A glutamine in a surface loop stands at the heart of this site on a cadherin domain of human Cadherin-19. The site also offers a patch of isoleucine and tyrosine, a glycine-rich loop and a run of charged side chains. The binder is an antibody Fv.

Target sequence: GWVWNQFFVPEEMNTTSHHIGQLRSDLDNGNNSFQYKLLGAGAGSTFIIDERTGDIYAIQKLDREERSLYILRAQVIDIATGRAVEPESEFVIKVSDINDNEPKF

Starting design: VH: EVQLVESGGDLVKPGGSLKLSCAASGFTFDIPHMSWVRQTPDKRLEWVATIITILNLKYYPDSVKGRFTISRDNAKNTLYLQMSSLKSEDSAMYYCARLQQGKGNQLHYWGQGTLVTVSA VL: DIVMTQSPSSLTVTAGEKVTMSCTSSQSFLGDDDEDNEITWYQQKPGQPPKVLIYWASRRLSGVPDRFTGSGSGTDFTLTISSVQAEDLAVYYCQNLENSRYTFGGGTKLELK

Predicted starting complex, target first:
């Protein structure tokens, strides 16, 4: 089955990339037999995935007022057979407000 | 201000090679996503290459895959397109382009282009 | 591979008229959801590179006049100019972006009488 946590990315980052987290099948032994794919709005442009590890990166500066939430889909395919290892699954990346990281009095 | 200036376009024979350059200024040349787009004489726009420096990803359409290579030199603030095995259908105005951070993934900044003509 | 088909290929209108042009994708981008499609509309005037008007199918870029409206979802998208002005003489392109691959429509040339 799929193993993942809810993903958050801060808006208005001053970095060119930001590691968000990892999509992973619990069947993945780390032997590079699987290929992870990211689909949906922002896939392959705002967010990219390492096809071998399932690690996800944001490569676009995000603006919560323009778009606060991305709904994407995940696939994992067995490279040798070309068949899906898990059912395609929907997941969400939420854009966090800058102020969520500031101390409060 | 963001500026993109292409150079290296020339008249070449079929089967020849060219290397195009895109000099960038007015921003920190660490933007992870940059592209080349060409406009053919009939005014059609065709994407030809994208580089994403994270994970060293390079993407091409089938029409140029294996013949064109996109690269960049961050120390020189320059994007490149190495073209080989050129064909007459590669004749076009070649633009470099980049997205505007924070406003989606559209190509907002374009140079004025460099002309490539492939003719016997 | 996605194909973007634009129609009509050209339009001739009188200044002040409403213009609508269409762009059809060979594939849907969002499965069941029809918001926030990766569709961009460009305007290209003679001798200039393309200029963005609309992103995400319906979002107007800052500085673009409000007479330009993008709409649509799924496979069918439109650009509307509510009252055409002389400065709107251009070719208009739609463009899809998916997985860092850009696909452009063939363009709609707008001419004034």
């Amino acid at each position: 089955g799929w193993v993942w946590n809810q993903f958050f990315v801060p808006e208005e980052m001053n970095t060119t990339s930001h590691h968000i987290g990892q999509l992973r099948s619990d069947l993945d032994n780390g032997n590079n037999s699987f290929q992870y794919k990211l689909l949906g709005a922002g896939a392959g442009s705002t967010f990219i995935i390492d096809e071998r590890t399932g690690d996800i990166y944001a490569i676009q500066k995000l603006d919560r007022e323009e778009r606060s939430l991305y709904i994407l889909r995940a696939q994992v395919i067995d490279i040798a057979t070309g068949r899906a290892v898990e059912p395609e699954s929907e997941f969400v990346i939420k854009v966090s407000d800058i102020n969520d990281n500031e101390p409060k009095f | 201000e963001v500026q993109l200036v292409e150079s290296g376009g020339d008249l070449v024979k079929p089967g020849g090679s060219l290397k195009l350059s895109c000099a960038a200024s007015g921003f920190t040349f660490d933007i992870p996503h940059m592209s080349w787009v060409r406009q053919t004489p009939d005014k059609r726009l065709e994407w030809v290459a994208t580089i994403i420096t994270i994970l060293n990803l390079k993407y091409y359409p089938d029409s140029v895959k294996g013949r064109f290579t996109i690269s960049r030199d961050n120390a020189k603030n320059t994007l490149y397109l190495q073209m080989s095995s050129l064909k007459s259908e590669d004749s076009a105005m070649y633009y470099c382009a980049r997205l505007q951070q924070g406003k989606g993934n559209q190509l907002h900044y374009w140079g004025q282009g460099t002309l490539v003509t492939v003719s016997a | 591979d996605i194909v973007m088909t634009q129609s009509p290929s050209s339009l001739t209108v009188t200044a002040g008229e409403k213009v609508t042009m269409s762009c059809t994708s060979s594939q849907s981008f969002l499965g069941d959801d029809d918001e926030d499609n990766e569709i961009t509309w460009y305007q290209q005037k003679p001798g200039q590179p393309p200029k963005v008007l609309i992103y995400w199918a319906s979002r107007r870029l800052s500085g673009v006049p409000d007479r330009f409206t993008g709409s649509g979802s799924g496979t069918d998208f439109t650009l509307t100019i509510s009252s055409v002005q002389a400065e709107d003489l251009a070719v208009y392109y739609c463009q899809n972006l998916e997985n860092s691959r850009y696909t452009f429509g063939g363009g709609t040339k707008l001419e004034l009488k």

Every structure here, and every gain, loss or tie in binding, is computed rather than measured. Binder residues are marked HC (heavy chain) or LC (light chain), and unmarked residues belong to the target. Numbering runs sequentially along each chain and follows no antibody scheme.

At the start, CDR-H2 covers Ile48, Tyr57 and Ile59, CDR-H3 hydrogen-bonds to the glutamine, Gln60, and the light chain forms salt bridges with Glu66 and Arg67. Each mutant is built on the running best and compared with it.

What does HC L55W do in CDR-H2?

Result: The mutant is predicted to bind worse. HC Leu55 lies against Ile48, Asp50 and Tyr57, whereas tryptophan keeps only Tyr57, and neighboring HC Ile54 also loses Ile48. The broad indole probably fits this patch less well than a compact aliphatic side chain.

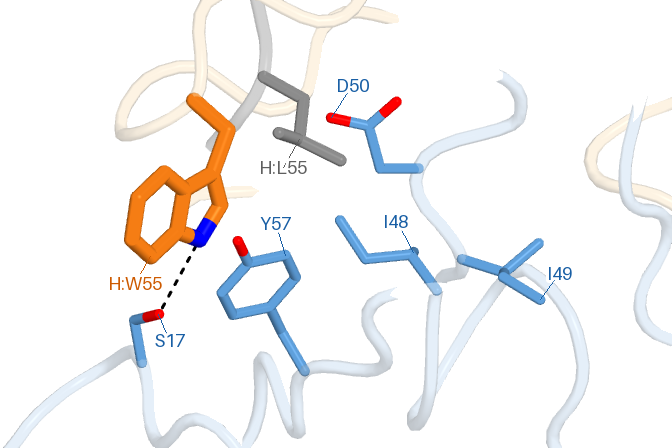
HC L55W beside Ser17, Ile48, Ile49, Asp50 and Tyr57, with the old side chain gray, the new one orange and target residues blue. Each close-up shows one of several predicted models, with close polar atoms joined by dashes; the text counts only contacts that most of the models share.

How does HC Q100G, in CDR-H3, fare?

Result: It is predicted to bind better and becomes the running best. Glutamine and glycine alike only graze Gln60. Elsewhere, LC Tyr55 settles against Glu66, while HC Gln101 loses its packing with Gln60 and Lys61. These contacts do not clearly explain the gain, though glycine may let the loop bend more comfortably.

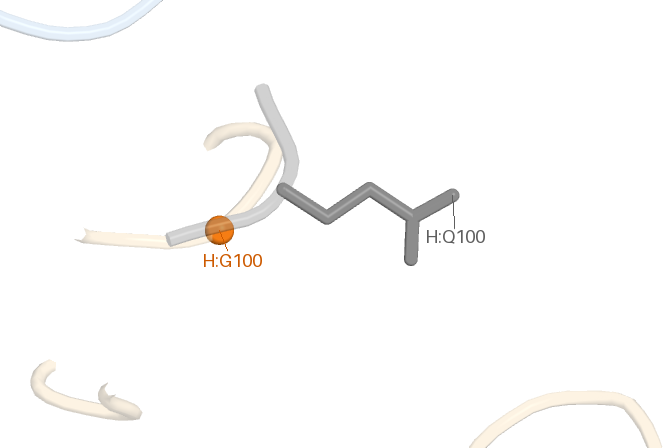
HC Q100G, with no target residue near enough to draw.

What follows from HC P32Y/LC L30Y, which puts tyrosine in the first CDR of each chain?

Result: This pair is predicted to bind worse. HC Pro32 rests on Thr16 and Ile59, but its replacement finds no lasting partner. LC Tyr30 meets Gly40 and Ala41, where leucine met Arg73. Although HC Ile31 and HC His33 pick up Thr16, HC Leu99 loses Ser45 and Gln60. The effects of the two substitutions cannot be separated.

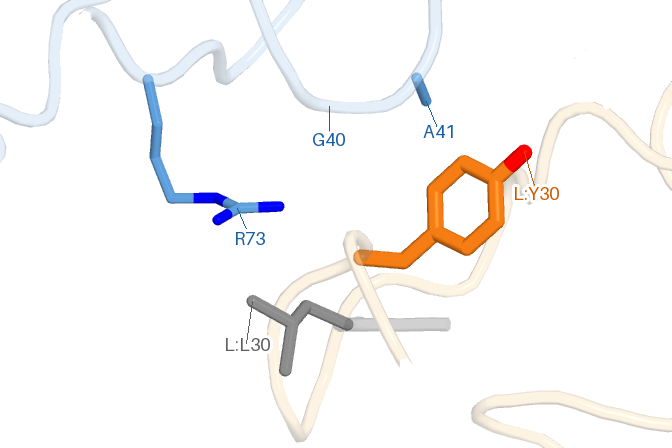
LC L30Y with Gly40, Ala41 and Arg73.

What about LC L30S, in CDR-L1?

Result: Predicted binding is about the same, and the leucine stays. Serine gives up the contact with Arg73 and makes no stable one of its own, which suggests that leucine's touch on that arginine is worth little.

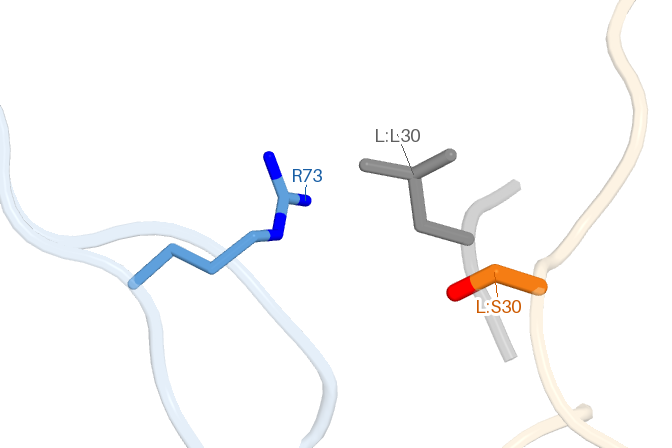
LC L30S with Arg73.

How does the design respond to HC D30N in CDR-H1?

Result: It is predicted to bind about as well, so the running best stands. HC Asp30 leans on Thr16 and hydrogen-bonds to it through the backbone, while asparagine merely brushes Thr15. Neither those contacts nor the negative charge appears essential.

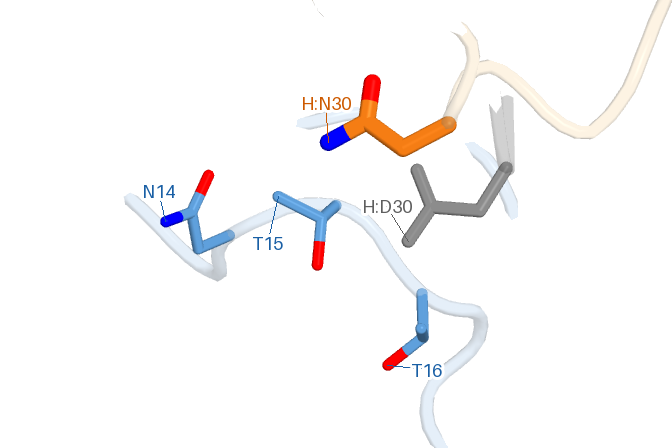
HC D30N near Asn14, Thr15 and Thr16.

What is the effect of LC E38L in CDR-L1?

Result: With leucine here, the Fv is predicted to bind worse. LC Glu38 touches Ala41 and hydrogen-bonds to the backbone of Gly42. Leucine lies against Gly40 and Ala41 but cannot make that bond, and LC Tyr55 and LC Arg59 each lose some contact with Glu66. New heavy-chain contacts do not compensate. The glycine-rich loop seems to prefer a polar partner for its backbone.

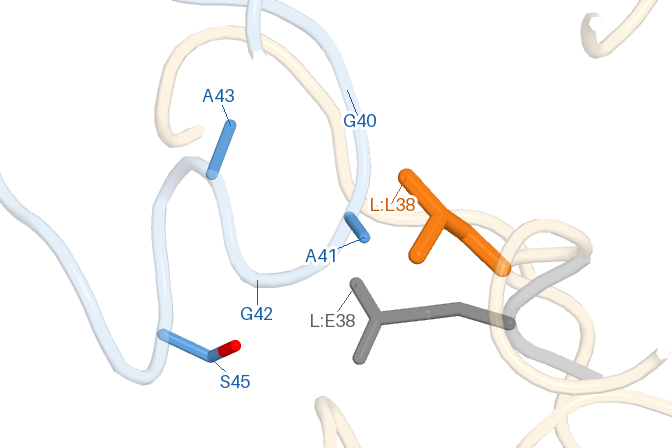
LC E38L with Gly40, Ala41, Gly42, Ala43 and Ser45.

What happens when HC H33F exchanges one ring for another in CDR-H1?

Result: The mutant is predicted to bind better, and the substitution is carried forward. Both rings sit against Ile59, so no new contact accounts for the difference. Plausibly, nonpolar phenylalanine suits an isoleucine surface better than histidine, whose nitrogens are costly to shield from water.

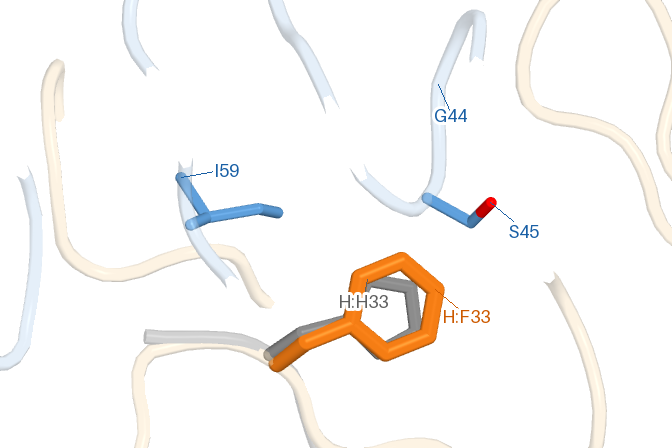
HC H33F with Gly44, Ser45 and Ile59.

How does LC D36I, in CDR-L1, compare?

Result: It is predicted to bind worse than the running best. LC Asp36 forms a salt bridge with Arg67, which isoleucine can only lean against. LC Glu38 takes up a bridge to that arginine, while LC Tyr55 loses its packing with Glu66. The original charge pairing is apparently the more favorable arrangement.

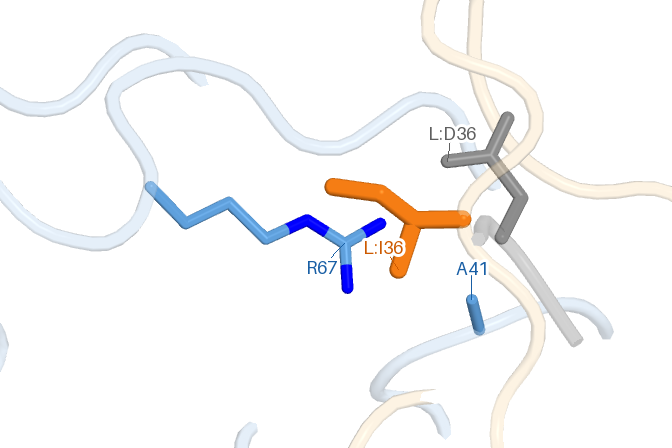
LC D36I with Ala41 and Arg67.

What does HC G100S/G104T do in CDR-H3?

Result: This mutant is predicted to bind far worse. Beforehand, HC Gly100 skims Gln60 and the backbone of HC Gly104 hydrogen-bonds to it. Afterward, the complex cannot be modelled reliably, so there are no new contacts to read. Added side chains may crowd or reshape the loop, but either substitution could be responsible.

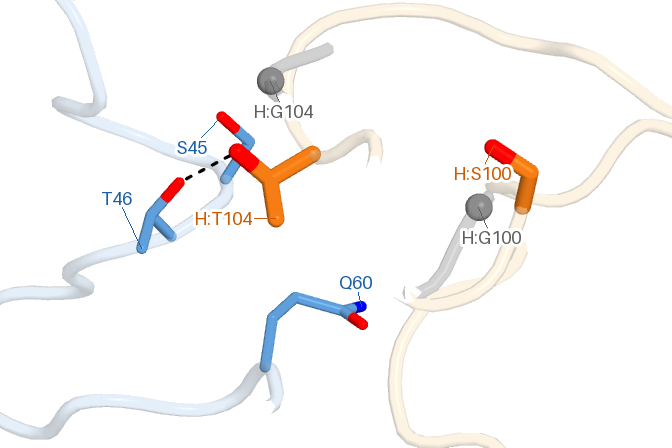
HC G100S/G104T with Ser45, Thr46 and Gln60.

And the single substitution HC G104K?

Result: The lysine mutant is predicted to bind worse. In place of glycine's backbone bond to Gln60, it makes a salt bridge with Glu12 and touches Asp63, and the Fv shifts on the target. Other contacts form, but HC Leu99 leaves Ser45 and Gln60, and HC Gly102 loses its bond to Gln60. Both mutants at HC position 104 are consistent with a loop that needs glycine there to sit properly.

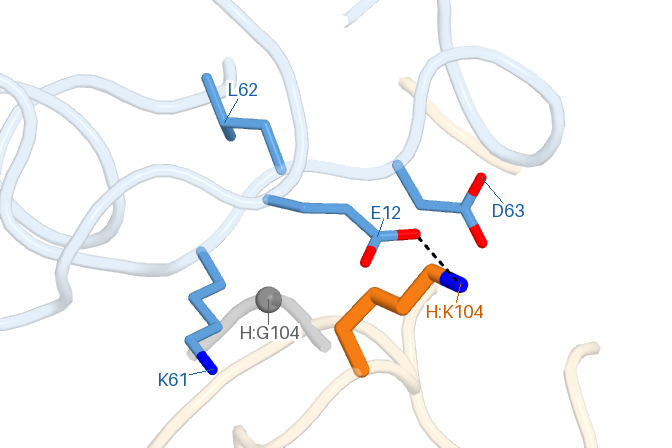
HC G104K with Glu12, Lys61, Leu62 and Asp63, the old binder superimposed on the new pose.

What comes of HC G102Y/LC N99Q, in the third CDR of each chain?

Result: The pair is predicted to bind better, and both substitutions join the running best. HC Gly102 offers only a backbone bond to Gln60. Tyrosine hydrogen-bonds to Glu12, lies along Glu12, Lys61, Leu62 and Asp63, and pairs backbone to backbone with Lys61, while HC Gly100 now bonds to Gln60. LC Asn99 hardly reaches Leu39, but the longer glutamine hydrogen-bonds to the backbone of Leu38. Either or both may supply the gain.

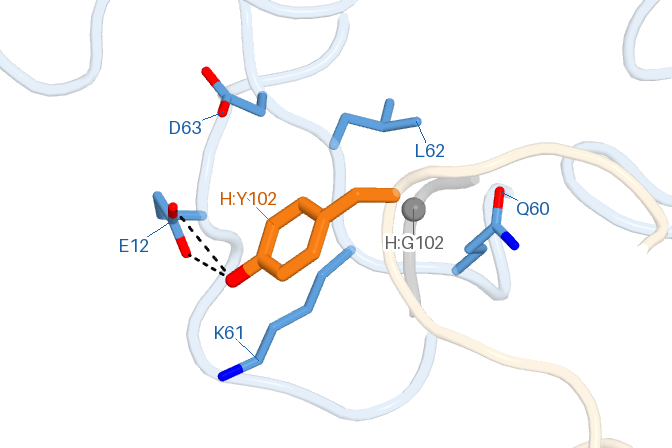
HC G102Y with Glu12, Gln60, Lys61, Leu62 and Asp63.

How does LC D33S fare in CDR-L1?

Result: Predicted binding is essentially unchanged, and the substitution is not kept. Neither aspartate nor serine holds on to the target, so this charge seems dispensable. Some CDR-H3 hydrogen bonds to Gln60 and Lys61 rearrange without evident cost.

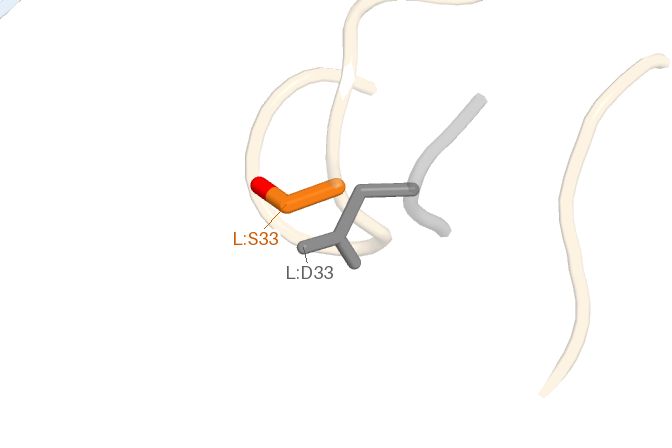
LC D33S, with no target residue within drawing range.

What if HC N105Q lengthens an amide side chain in CDR-H3?

Result: The design is predicted to bind worse. In the running best, HC Asn105 makes only glancing contact with Ser45, and glutamine does the same. LC Leu97 loses Gly44, and the bonds to Gln60 and Lys61 rearrange, though they do so harmlessly with LC D33S. The contacts leave this outcome largely unexplained.

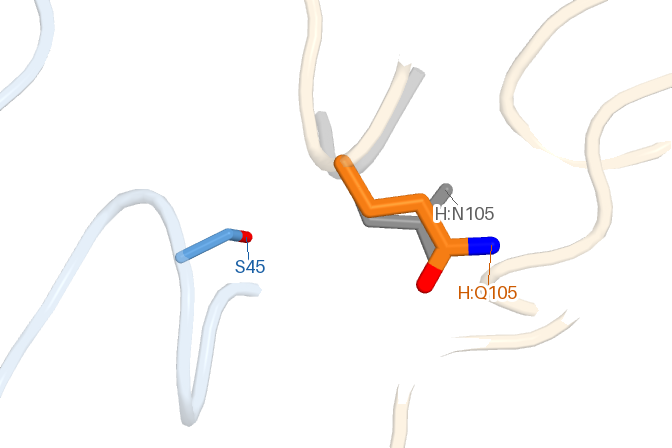
HC N105Q with Ser45.

What is the effect of HC L57Q/LC E35A, in CDR-H2 and CDR-L1?

Result: The double mutant is predicted to bind worse. HC Leu57 scarcely meets Ile48, whereas glutamine hydrogen-bonds to the backbones of Ile49 and Glu51. LC Glu35 bonds to Arg67 through its backbone, whereas alanine simply rests against it. HC Phe33 also loses Ser45, and HC Gln101 and HC Tyr102 lose their bonds to Lys61. This mutant alone cannot show which substitution is costly.

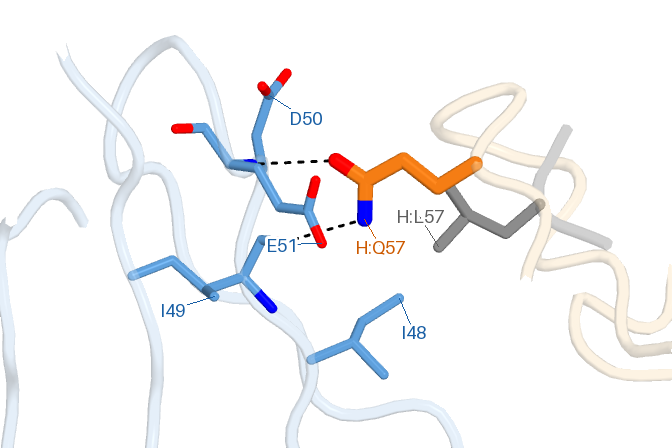
HC L57Q with Ile48, Ile49, Asp50 and Glu51.

How does the Fv respond to HC L99T/LC S100K, in CDR-H3 and CDR-L3?

Result: It is predicted to bind far worse. In the running best, HC Leu99 nestles against Ser45 and Gln60, and LC Ser100 hydrogen-bonds to the backbone of Gly44. The mutant yields no trustworthy placement on the target. Lost leucine packing, a lysine too long for the space, or both could be the cause.

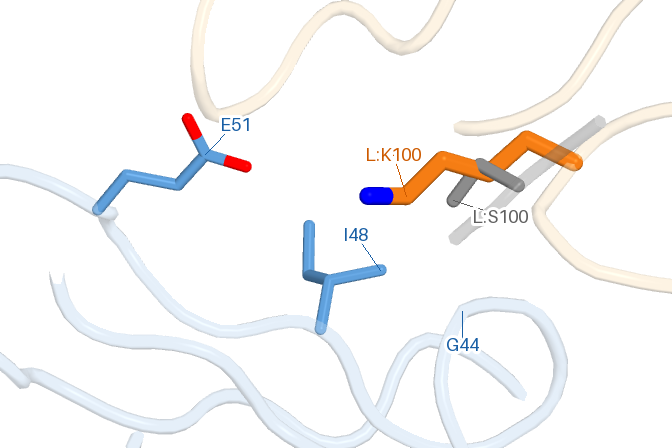
LC S100K with Gly44, Ile48 and Glu51.

What does HC L57Q do by itself?

Result: The mutant is predicted to bind about equally well, so leucine remains. Glutamine again replaces a faint touch on Ile48 with bonds to the Ile49 and Glu51 backbones, and the same Ser45 and Lys61 contacts disappear, apparently an even trade. That points to LC E35A as the liability in the earlier pair, at least in that combination.

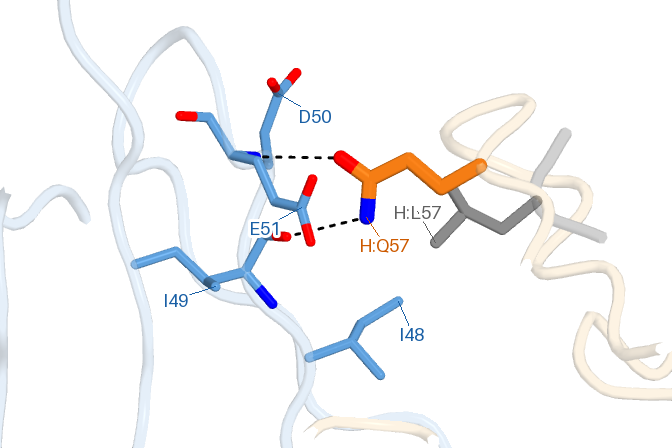
HC L57Q beside Ile48, Ile49, Asp50 and Glu51.

The overall best carries HC H33F/Q100G/G102Y and LC N99Q. It is predicted to bind far better than the starting design, and its interface is modelled with confidence.

Final design: VH: EVQLVESGGDLVKPGGSLKLSCAASGFTFDIPFMSWVRQTPDKRLEWVATIITILNLKYYPDSVKGRFTISRDNAKNTLYLQMSSLKSEDSAMYYCARLGQYKGNQLHYWGQGTLVTVSA VL: DIVMTQSPSSLTVTAGEKVTMSCTSSQSFLGDDDEDNEITWYQQKPGQPPKVLIYWASRRLSGVPDRFTGSGSGTDFTLTISSVQAEDLAVYYCQNLEQSRYTFGGGTKLELK

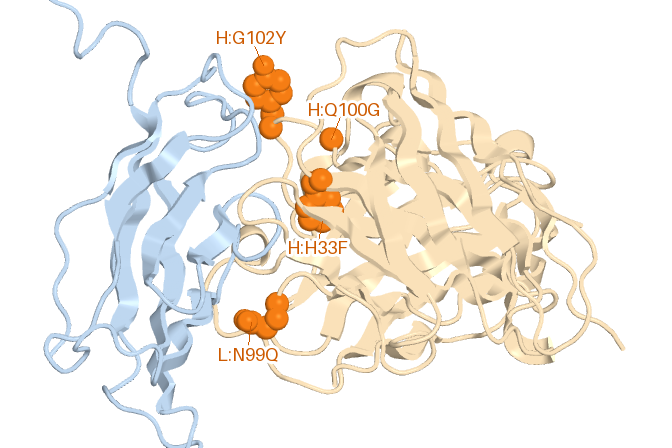
The whole final complex, with the target pale blue, the binder pale orange and side chains that differ from the start as orange spheres.

For this target, the predictions favor a CDR-H3 that brings its backbone close to Gln60, with glycine at HC 100 and HC 104 and leucine at HC 99. They also favor HC Tyr102 reaching Glu12 together with LC Gln99 reaching the Leu38 backbone. The Ile48, Tyr57 and Ile59 patch suits nonpolar partners: HC Pro32, HC Phe33, HC Ile52, HC Ile54 and HC Leu55.

Elsewhere, the preferred partners are polar. LC Glu38 and LC Ser100 bond to the backbone of the glycine-rich loop, LC Asp36 pairs with Arg67, and HC Lys103 and LC Arg59 pair with Glu66, flanked by the rings of LC Tyr55 and LC Trp56.

HC 30, HC 57, LC 30 and LC 33 tolerate the polar substitutions tried singly. The predictions argue against extra bulk at HC 55, HC 104 or HC 105, and against trading the acids at LC 36, LC 38 and probably LC 35 for nonpolar side chains.